Designing a minibinder against a PadR family regulator

The starting design is a 92-residue minibinder that rests its second and sixth helices, along with part of its fifth, against a PadR family transcriptional regulator from Haloarculaceae. All structures and outcomes described here are computed predictions, not laboratory measurements.

Target sequence: MAKEDRQQQVLQFLAEYDLALPPRAIYRNLRLHYNITFGYSSVDNYLDEFVEEGLCDRVDPEKLEERELVSLPSGRTHRAYYIITEKGRDKLSD

Starting design: VTAAAFAKLSRKDQNVKLQVVLYTVFKLYKKKGKKAKKLSKGSAKEVIKAGKKLLKEEGSDIAAELIDLLVKKLGEDKAARLIIDYADEYNQ

This is the structural model for those sequences.
Amino acid sequence: MAKEDRQQQVLQFLAEYDLALPPRAIYRNLRLHYNITFGYSSVDNYLDEFVEEGLCDRVDPEKLEERELVSLPSGRTHRAYYIITEKGRDKLSD
Amino acid sequence: VTAAAFAKLSRKDQNVKLQVVLYTVFKLYKKKGKKAKKLSKGSAKEVIKAGKKLLKEEGSDIAAELIDLLVKKLGEDKAARLIIDYADEYNQ
Repeated sequence: MAKEDRQQQVLQFLAEYDLALPPRAIYRNLRLHYNITFGYSSVDNYLDEFVEEGLCDRVDPEKLEERELVSLPSGRTHRAYYIITEKGRDKLSD
Repeated sequence: VTAAAFAKLSRKDQNVKLQVVLYTVFKLYKKKGKKAKKLSKGSAKEVIKAGKKLLKEEGSDIAAELIDLLVKKLGEDKAARLIIDYADEYNQ
């Protein structure tokens, strides 16, 4: 399976769920429901690439505990949750 | 909140409310020391029913109704698995 196909699966998963999720939850549910064969580190890398391309946002889990969906500052990756953007949804329509 | 009131919320606010459901289930299992393994031994329907019961014990019928919206969004199997993953994530 080509990298672009694997990236498409991850982006499709994020669009289906449309929730801010930690990388482990993303990976576990990709394995279980999407039957992916690639590993956690690949998923983590694709999430970083999606953020760089504006397809996903990193959100602050502490603000989620406070009932707010707040984007993390650029470059902050530690303990981030990931959610698809409208640009990411538009990418899937291509 | 009713389904109608939920539908009027922005995408961000809908997302936050569904996230709070998952996080509340996680906190209850962490605080009580129960392992997600007990939750994962049930069918998807049993997991969802248990999640609703826990949220009603928090005194919020609104939060229990939000589980139904999560199920409508993802289906029973995916919603149940996500609930289990949140309950399990911080117990490892």

Binder helix 2 lies across the target's Asp18 to Ala20 loop and reaches its Leu64 to Leu69 segment. Helix 6 meets target Leu21, Pro22 and the helix that follows them, while side chains from helices 5 and 6 gather around target Tyr17. Each mutant is made from, and compared with, the best design so far, called the incumbent.

The first mutant is Tyr23Phe, which removes the hydroxyl from a helix 2 tyrosine lying against target Glu65. The substitution is predicted to spare affinity for the target, and the starting design remains the incumbent. The phenylalanine touches target Pro61, Leu64, Glu65 and Tyr81, so the ring alone seems sufficient, though its wider contact brings no clear gain.

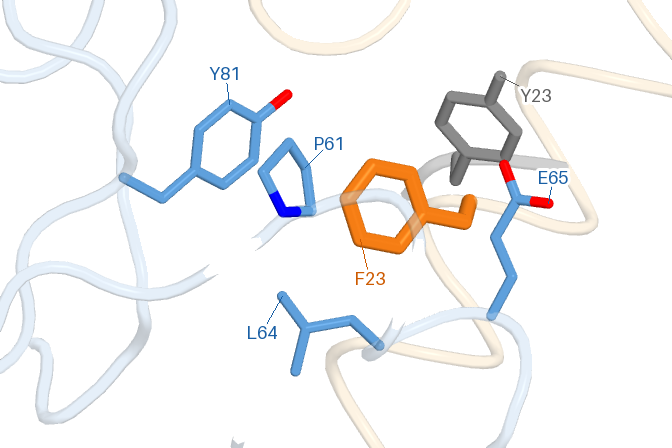
Tyr23Phe is shown with the old side chain in gray, the new one in orange, and target Pro61, Leu64, Glu65 and Tyr81 in blue. Here and below, any dashes link polar atoms that lie close in one sampled model; the discussion ignores those that don't recur across predictions.

Lys78Arg changes a helix 6 lysine that forms a salt bridge with target Glu16 and leans on target Tyr17 and His33. When it is introduced into the incumbent, predicted binding is weakened, so lysine stays. Arginine keeps the same partners, but binder Lys73 no longer packs against target Tyr17. The bulkier charged group may disturb its neighbours.

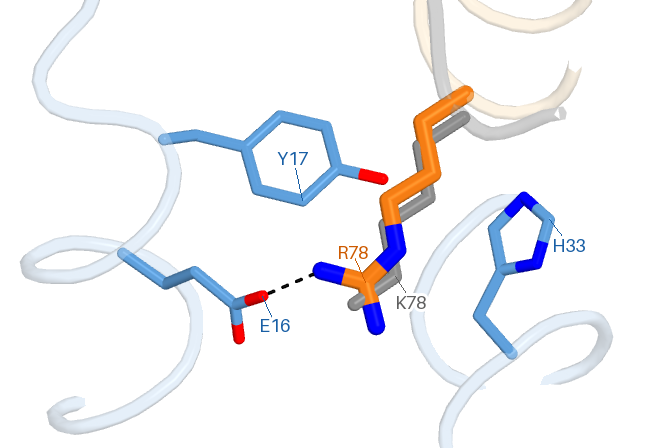
Lys78Arg is shown with target Glu16, Tyr17 and His33.

Tyr86Phe alters a helix 6 tyrosine that hydrogen bonds to the backbone of target Ala20 and covers target Leu21 and Pro22. Think of it as a large upgrade to predicted binding; this mutant becomes the incumbent. The ring keeps its packing and adds target Tyr81, while elsewhere binder Arg11 gains a salt bridge to target Glu86 and binder Asp88 loses its bridge to target Arg28. Burying a hydroxyl in this largely nonpolar site probably costs more than its hydrogen bond repays.

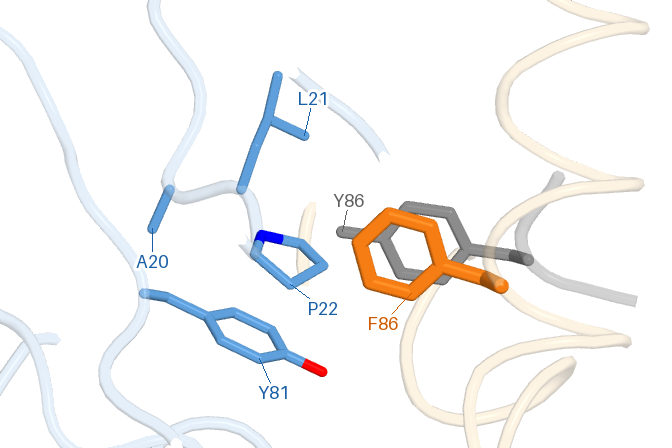
Tyr86Phe is shown with target Ala20, Leu21, Pro22 and Tyr81.

Phe86Ile puts a branched aliphatic side chain in place of the ring touching target Leu21, Pro22 and Tyr81. The substitution severely compromises predicted affinity, and phenylalanine is retained. Isoleucine reaches only target Pro22. Hydrophobicity alone appears insufficient without the ring's length and flat face.

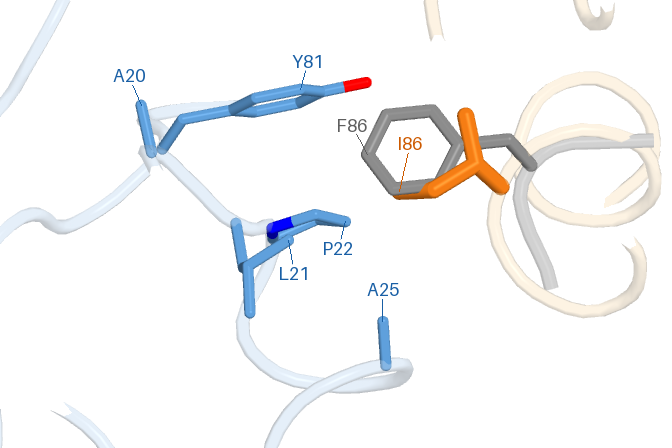
Phe86Ile appears beside target Ala20, Leu21, Pro22, Ala25 and Tyr81.

Gln19Asn+Ile62Glu changes helices 2 and 5. The glutamine touches target Leu19, Ala20 and Leu64 and hydrogen bonds to the Ala20 backbone, while the isoleucine has no lasting contact with the target. With this pair introduced, modelled binding improves, and both substitutions are carried forward. Asparagine keeps the glutamine's contacts, and binder Glu62 stays off the interface. A shorter amide may make the same bond with less loss of flexibility, but this mutant cannot divide the credit.

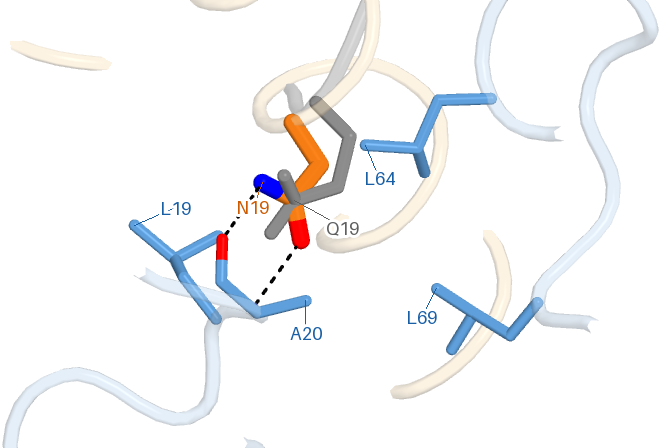
Gln19Asn is shown with target Leu19, Ala20, Leu64 and Leu69.

Lys73Leu+Leu82His replaces binder residues that both lie against target Tyr17. The lysine also hydrogen bonds to that tyrosine's backbone and touches target Leu19. The pair amounts to a major downgrade to predicted binding and is dropped. The mutant cannot be placed reliably on the target, so its contacts are unknown. Leucine's side chain cannot donate the hydrogen bond, and histidine brings polarity to a nonpolar contact; either could be responsible.

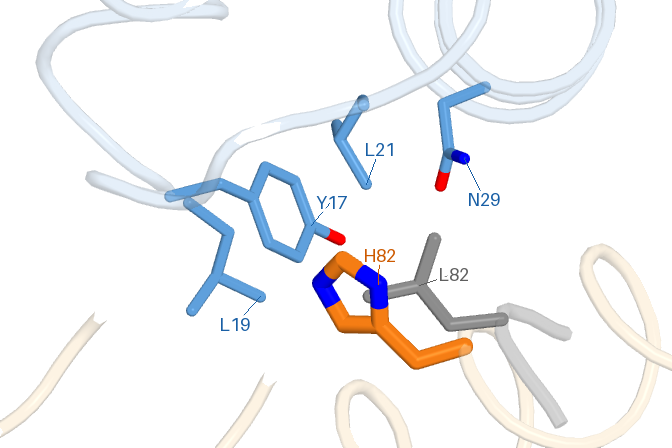
Leu82His is drawn with target Tyr17, Leu19, Leu21 and Asn29.

Leu74Ala shortens a helix 5 leucine that also rests on target Tyr17. The substitution is predicted to compromise affinity heavily, so the incumbent stands. Alanine makes no stable contact, and binder Lys73 loses both its packing and its hydrogen bond to target Tyr17. The leucine likely supplies nonpolar surface and helps hold its neighbour in position.

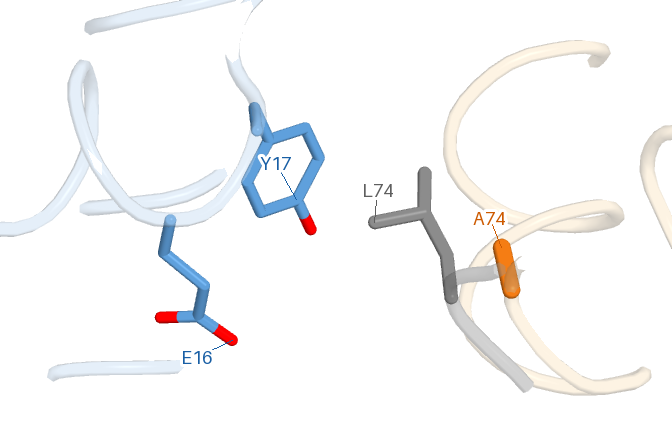
Leu74Ala appears beside target Glu16 and Tyr17.

Asp88Trp exchanges a helix 6 aspartate, which in this incumbent again pairs with target Arg28, for a large aromatic residue. When it is introduced, computed binding is left essentially unchanged, and it is not adopted. Tryptophan finds no steady partner, and some helix 2 contacts shift. The salt bridge seems dispensable, as solvent-exposed charge pairs often are.

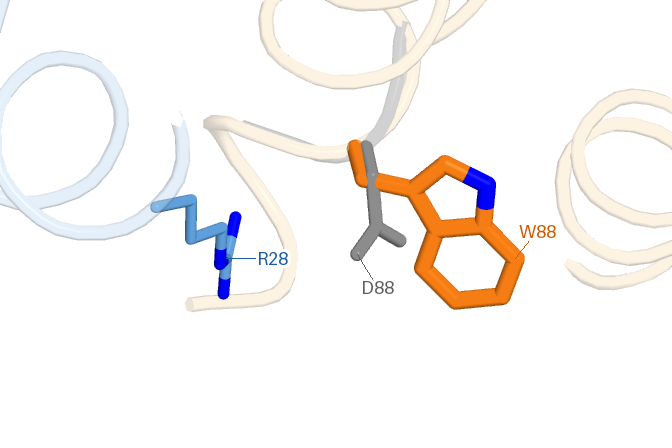
Asp88Trp is shown with target Arg28.

Leu22Phe+Phe86Val enlarges a helix 2 leucine that only grazes target Leu19 and shrinks the residue covering target Leu21, Pro22 and Tyr81. Think of this pair as a steep downgrade to expected binding; neither substitution is kept. Binder Phe22 now rests on target Leu19, but the valine merely brushes target Ala25, and binder Lys73 leaves target Tyr17. Given Phe86Ile, the missing ring is the likelier cause, although position 22 may contribute.

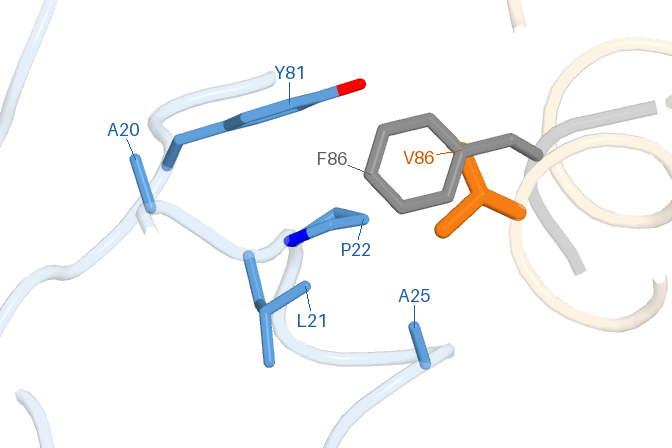
Phe86Val is drawn with target Ala20, Leu21, Pro22, Ala25 and Tyr81.

Asn15Gln lengthens a helix 2 amide that hydrogen bonds to both the backbone and side chain of target Asp18 and touches target Leu19. The substitution boosts predicted affinity, giving a new incumbent. Glutamine preserves those bonds and packs against target Asp18 and Ile83. Along the helix, binder Leu18 meets target Leu19, binder Asn19 reaches target Leu69, and binder Tyr23 hydrogen bonds to target Glu65. The extra methylene may let the helix settle more comfortably.

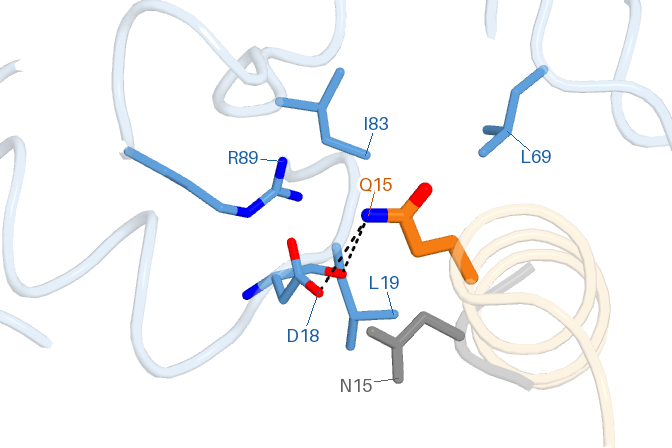
Asn15Gln is shown with target Asp18, Leu19, Leu69, Ile83 and Arg89.

Asn19Gln+Tyr23Arg acts on helix 2, where the asparagine contacts target Leu19, Ala20, Leu64 and Leu69, and the tyrosine contacts target Pro61, Leu64, Glu65 and Tyr81. When both substitutions enter the incumbent, predicted binding is greatly weakened, and the mutant is set aside. Arginine forms a salt bridge with target Glu62 but leaves Glu65, the new glutamine misses target Leu69, and binder Gln15 loses its packing. New charge pairing apparently cannot offset the poorer fit, though the two substitutions' shares are unknown.

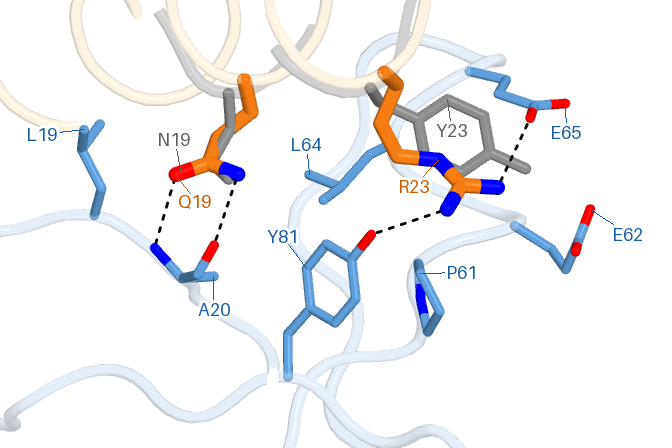
Asn19Gln+Tyr23Arg appears with target Leu19, Ala20, Pro61, Glu62, Leu64, Glu65 and Tyr81.

Lys12Glu reverses the charge of a helix 2 residue that touches target Leu69. Regard it as neutral for modelled binding; the incumbent is unchanged. Glutamate has no persistent contact with the target, which suggests that the lysine's contact contributes little.

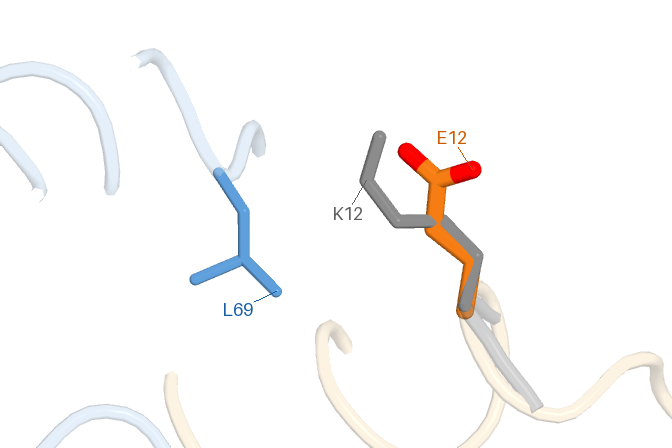
Lys12Glu is shown with target Leu69.

Glu89Phe replaces a glutamate near the end of helix 6 that lies against target Pro22. The substitution is expected to spare affinity and is not carried forward. The ring does not settle on the target, although binder Asn91 picks up target Arg24 and Arg28, and binder Gln92 bonds to target Tyr81. This end of the binder seems able to rearrange with little net effect.

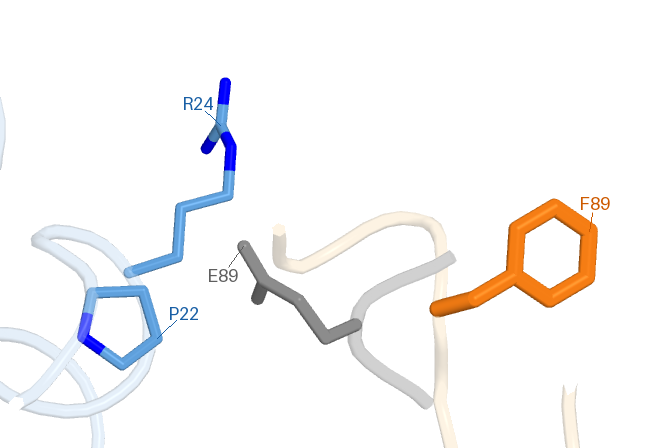
Glu89Phe appears beside target Pro22 and Arg24.

Asn19Gln+Arg81Lys lengthens the amide that sits among target Leu19, Ala20, Leu64 and Leu69, and changes a helix 6 arginine resting on target Leu32. When the pair is introduced, computed binding is weakened, so the incumbent holds. Lysine still touches target Leu32, but the glutamine again misses target Leu69. Binder Gln15 loses target Ile83, and binder Tyr23 loses its hydrogen bond to target Glu65. The longer amide may nudge helix 2 out of position.

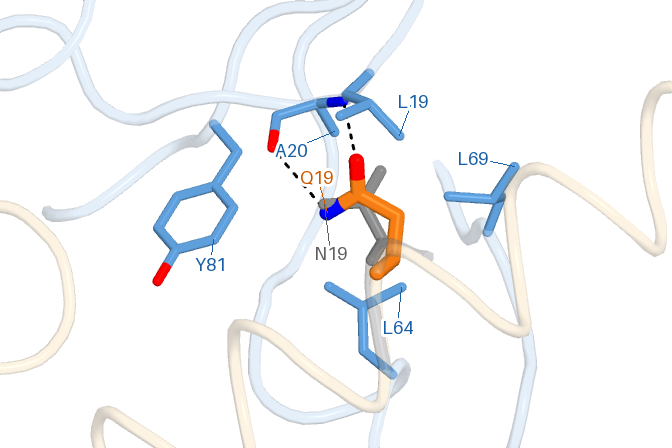
Asn19Gln is drawn with target Leu19, Ala20, Leu64, Leu69 and Tyr81.

Arg81Lys alone changes the same arginine on target Leu32. Think of it as a neutral substitution for predicted binding, with arginine staying in the incumbent. Lysine preserves the contact, presumably through its similar aliphatic stem. By comparison, Asn19Gln is the likely source of the preceding mutant's loss.

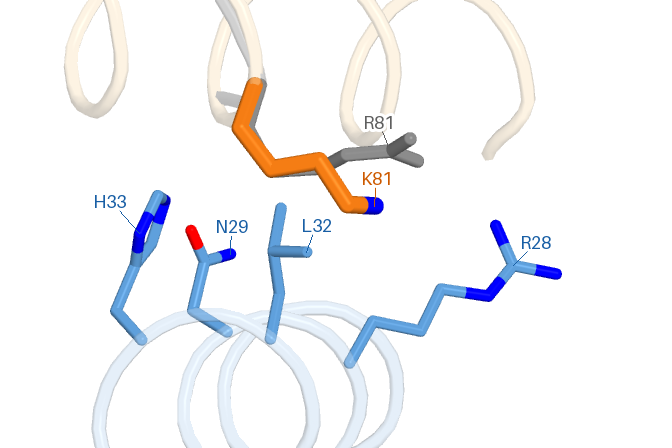
Arg81Lys is shown with target Arg28, Asn29, Leu32 and His33.

Tyr29Leu+Arg81Gln replaces a helix 2 tyrosine that has no regular target contact and removes the charge from the residue on target Leu32. The pair compromises predicted affinity and is not kept. Glutamine touches target Asn29 and Leu32, the leucine stays off the interface, and binder Tyr23 loses contact with target Tyr81. These small shifts do not clearly explain the loss or assign it to either substitution.

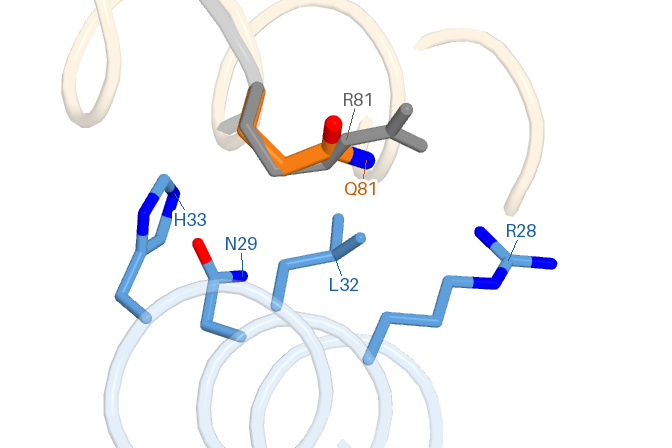
Arg81Gln is shown with target Arg28, Asn29, Leu32 and His33.

The best design overall is Asn15Gln+Gln19Asn+Ile62Glu+Tyr86Phe. It is predicted to bind far better than the starting design, and its interface is modelled with confidence.

Final design: VTAAAFAKLSRKDQQVKLNVVLYTVFKLYKKKGKKAKKLSKGSAKEVIKAGKKLLKEEGSDEAAELIDLLVKKLGEDKAARLIIDFADEYNQ

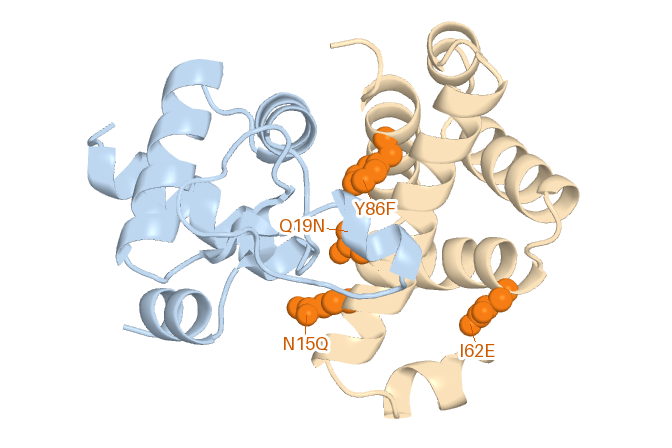
The final complex is shown with the target in pale blue, the binder in pale orange, and the side chains that differ from the start as orange spheres.

Against this target, the predictions favor two nonpolar anchors. One is phenylalanine at binder position 86, over target Leu21, Pro22 and Tyr81, where tyrosine and smaller branched residues fare much worse. The other surrounds target Tyr17, with leucine at binder position 74 and lysine rather than arginine at 78. Binder Lys73 and Leu82 also look worth preserving, though they are tested only together.

Along helix 2, the predictions favor amides whose lengths match the target's Asp18 to Ala20 loop: glutamine at binder position 15 and, on less direct evidence, asparagine at 19. Either tyrosine or phenylalanine serves at 23. Binder positions 12, 88 and 89 tolerate the substitutions tried, and 81 accepts lysine, all without clear gain. The changes to avoid are shrinking the anchors, adding a hydroxyl to the ring at 86 and, probably, trading aromatic packing at 23 for a salt bridge.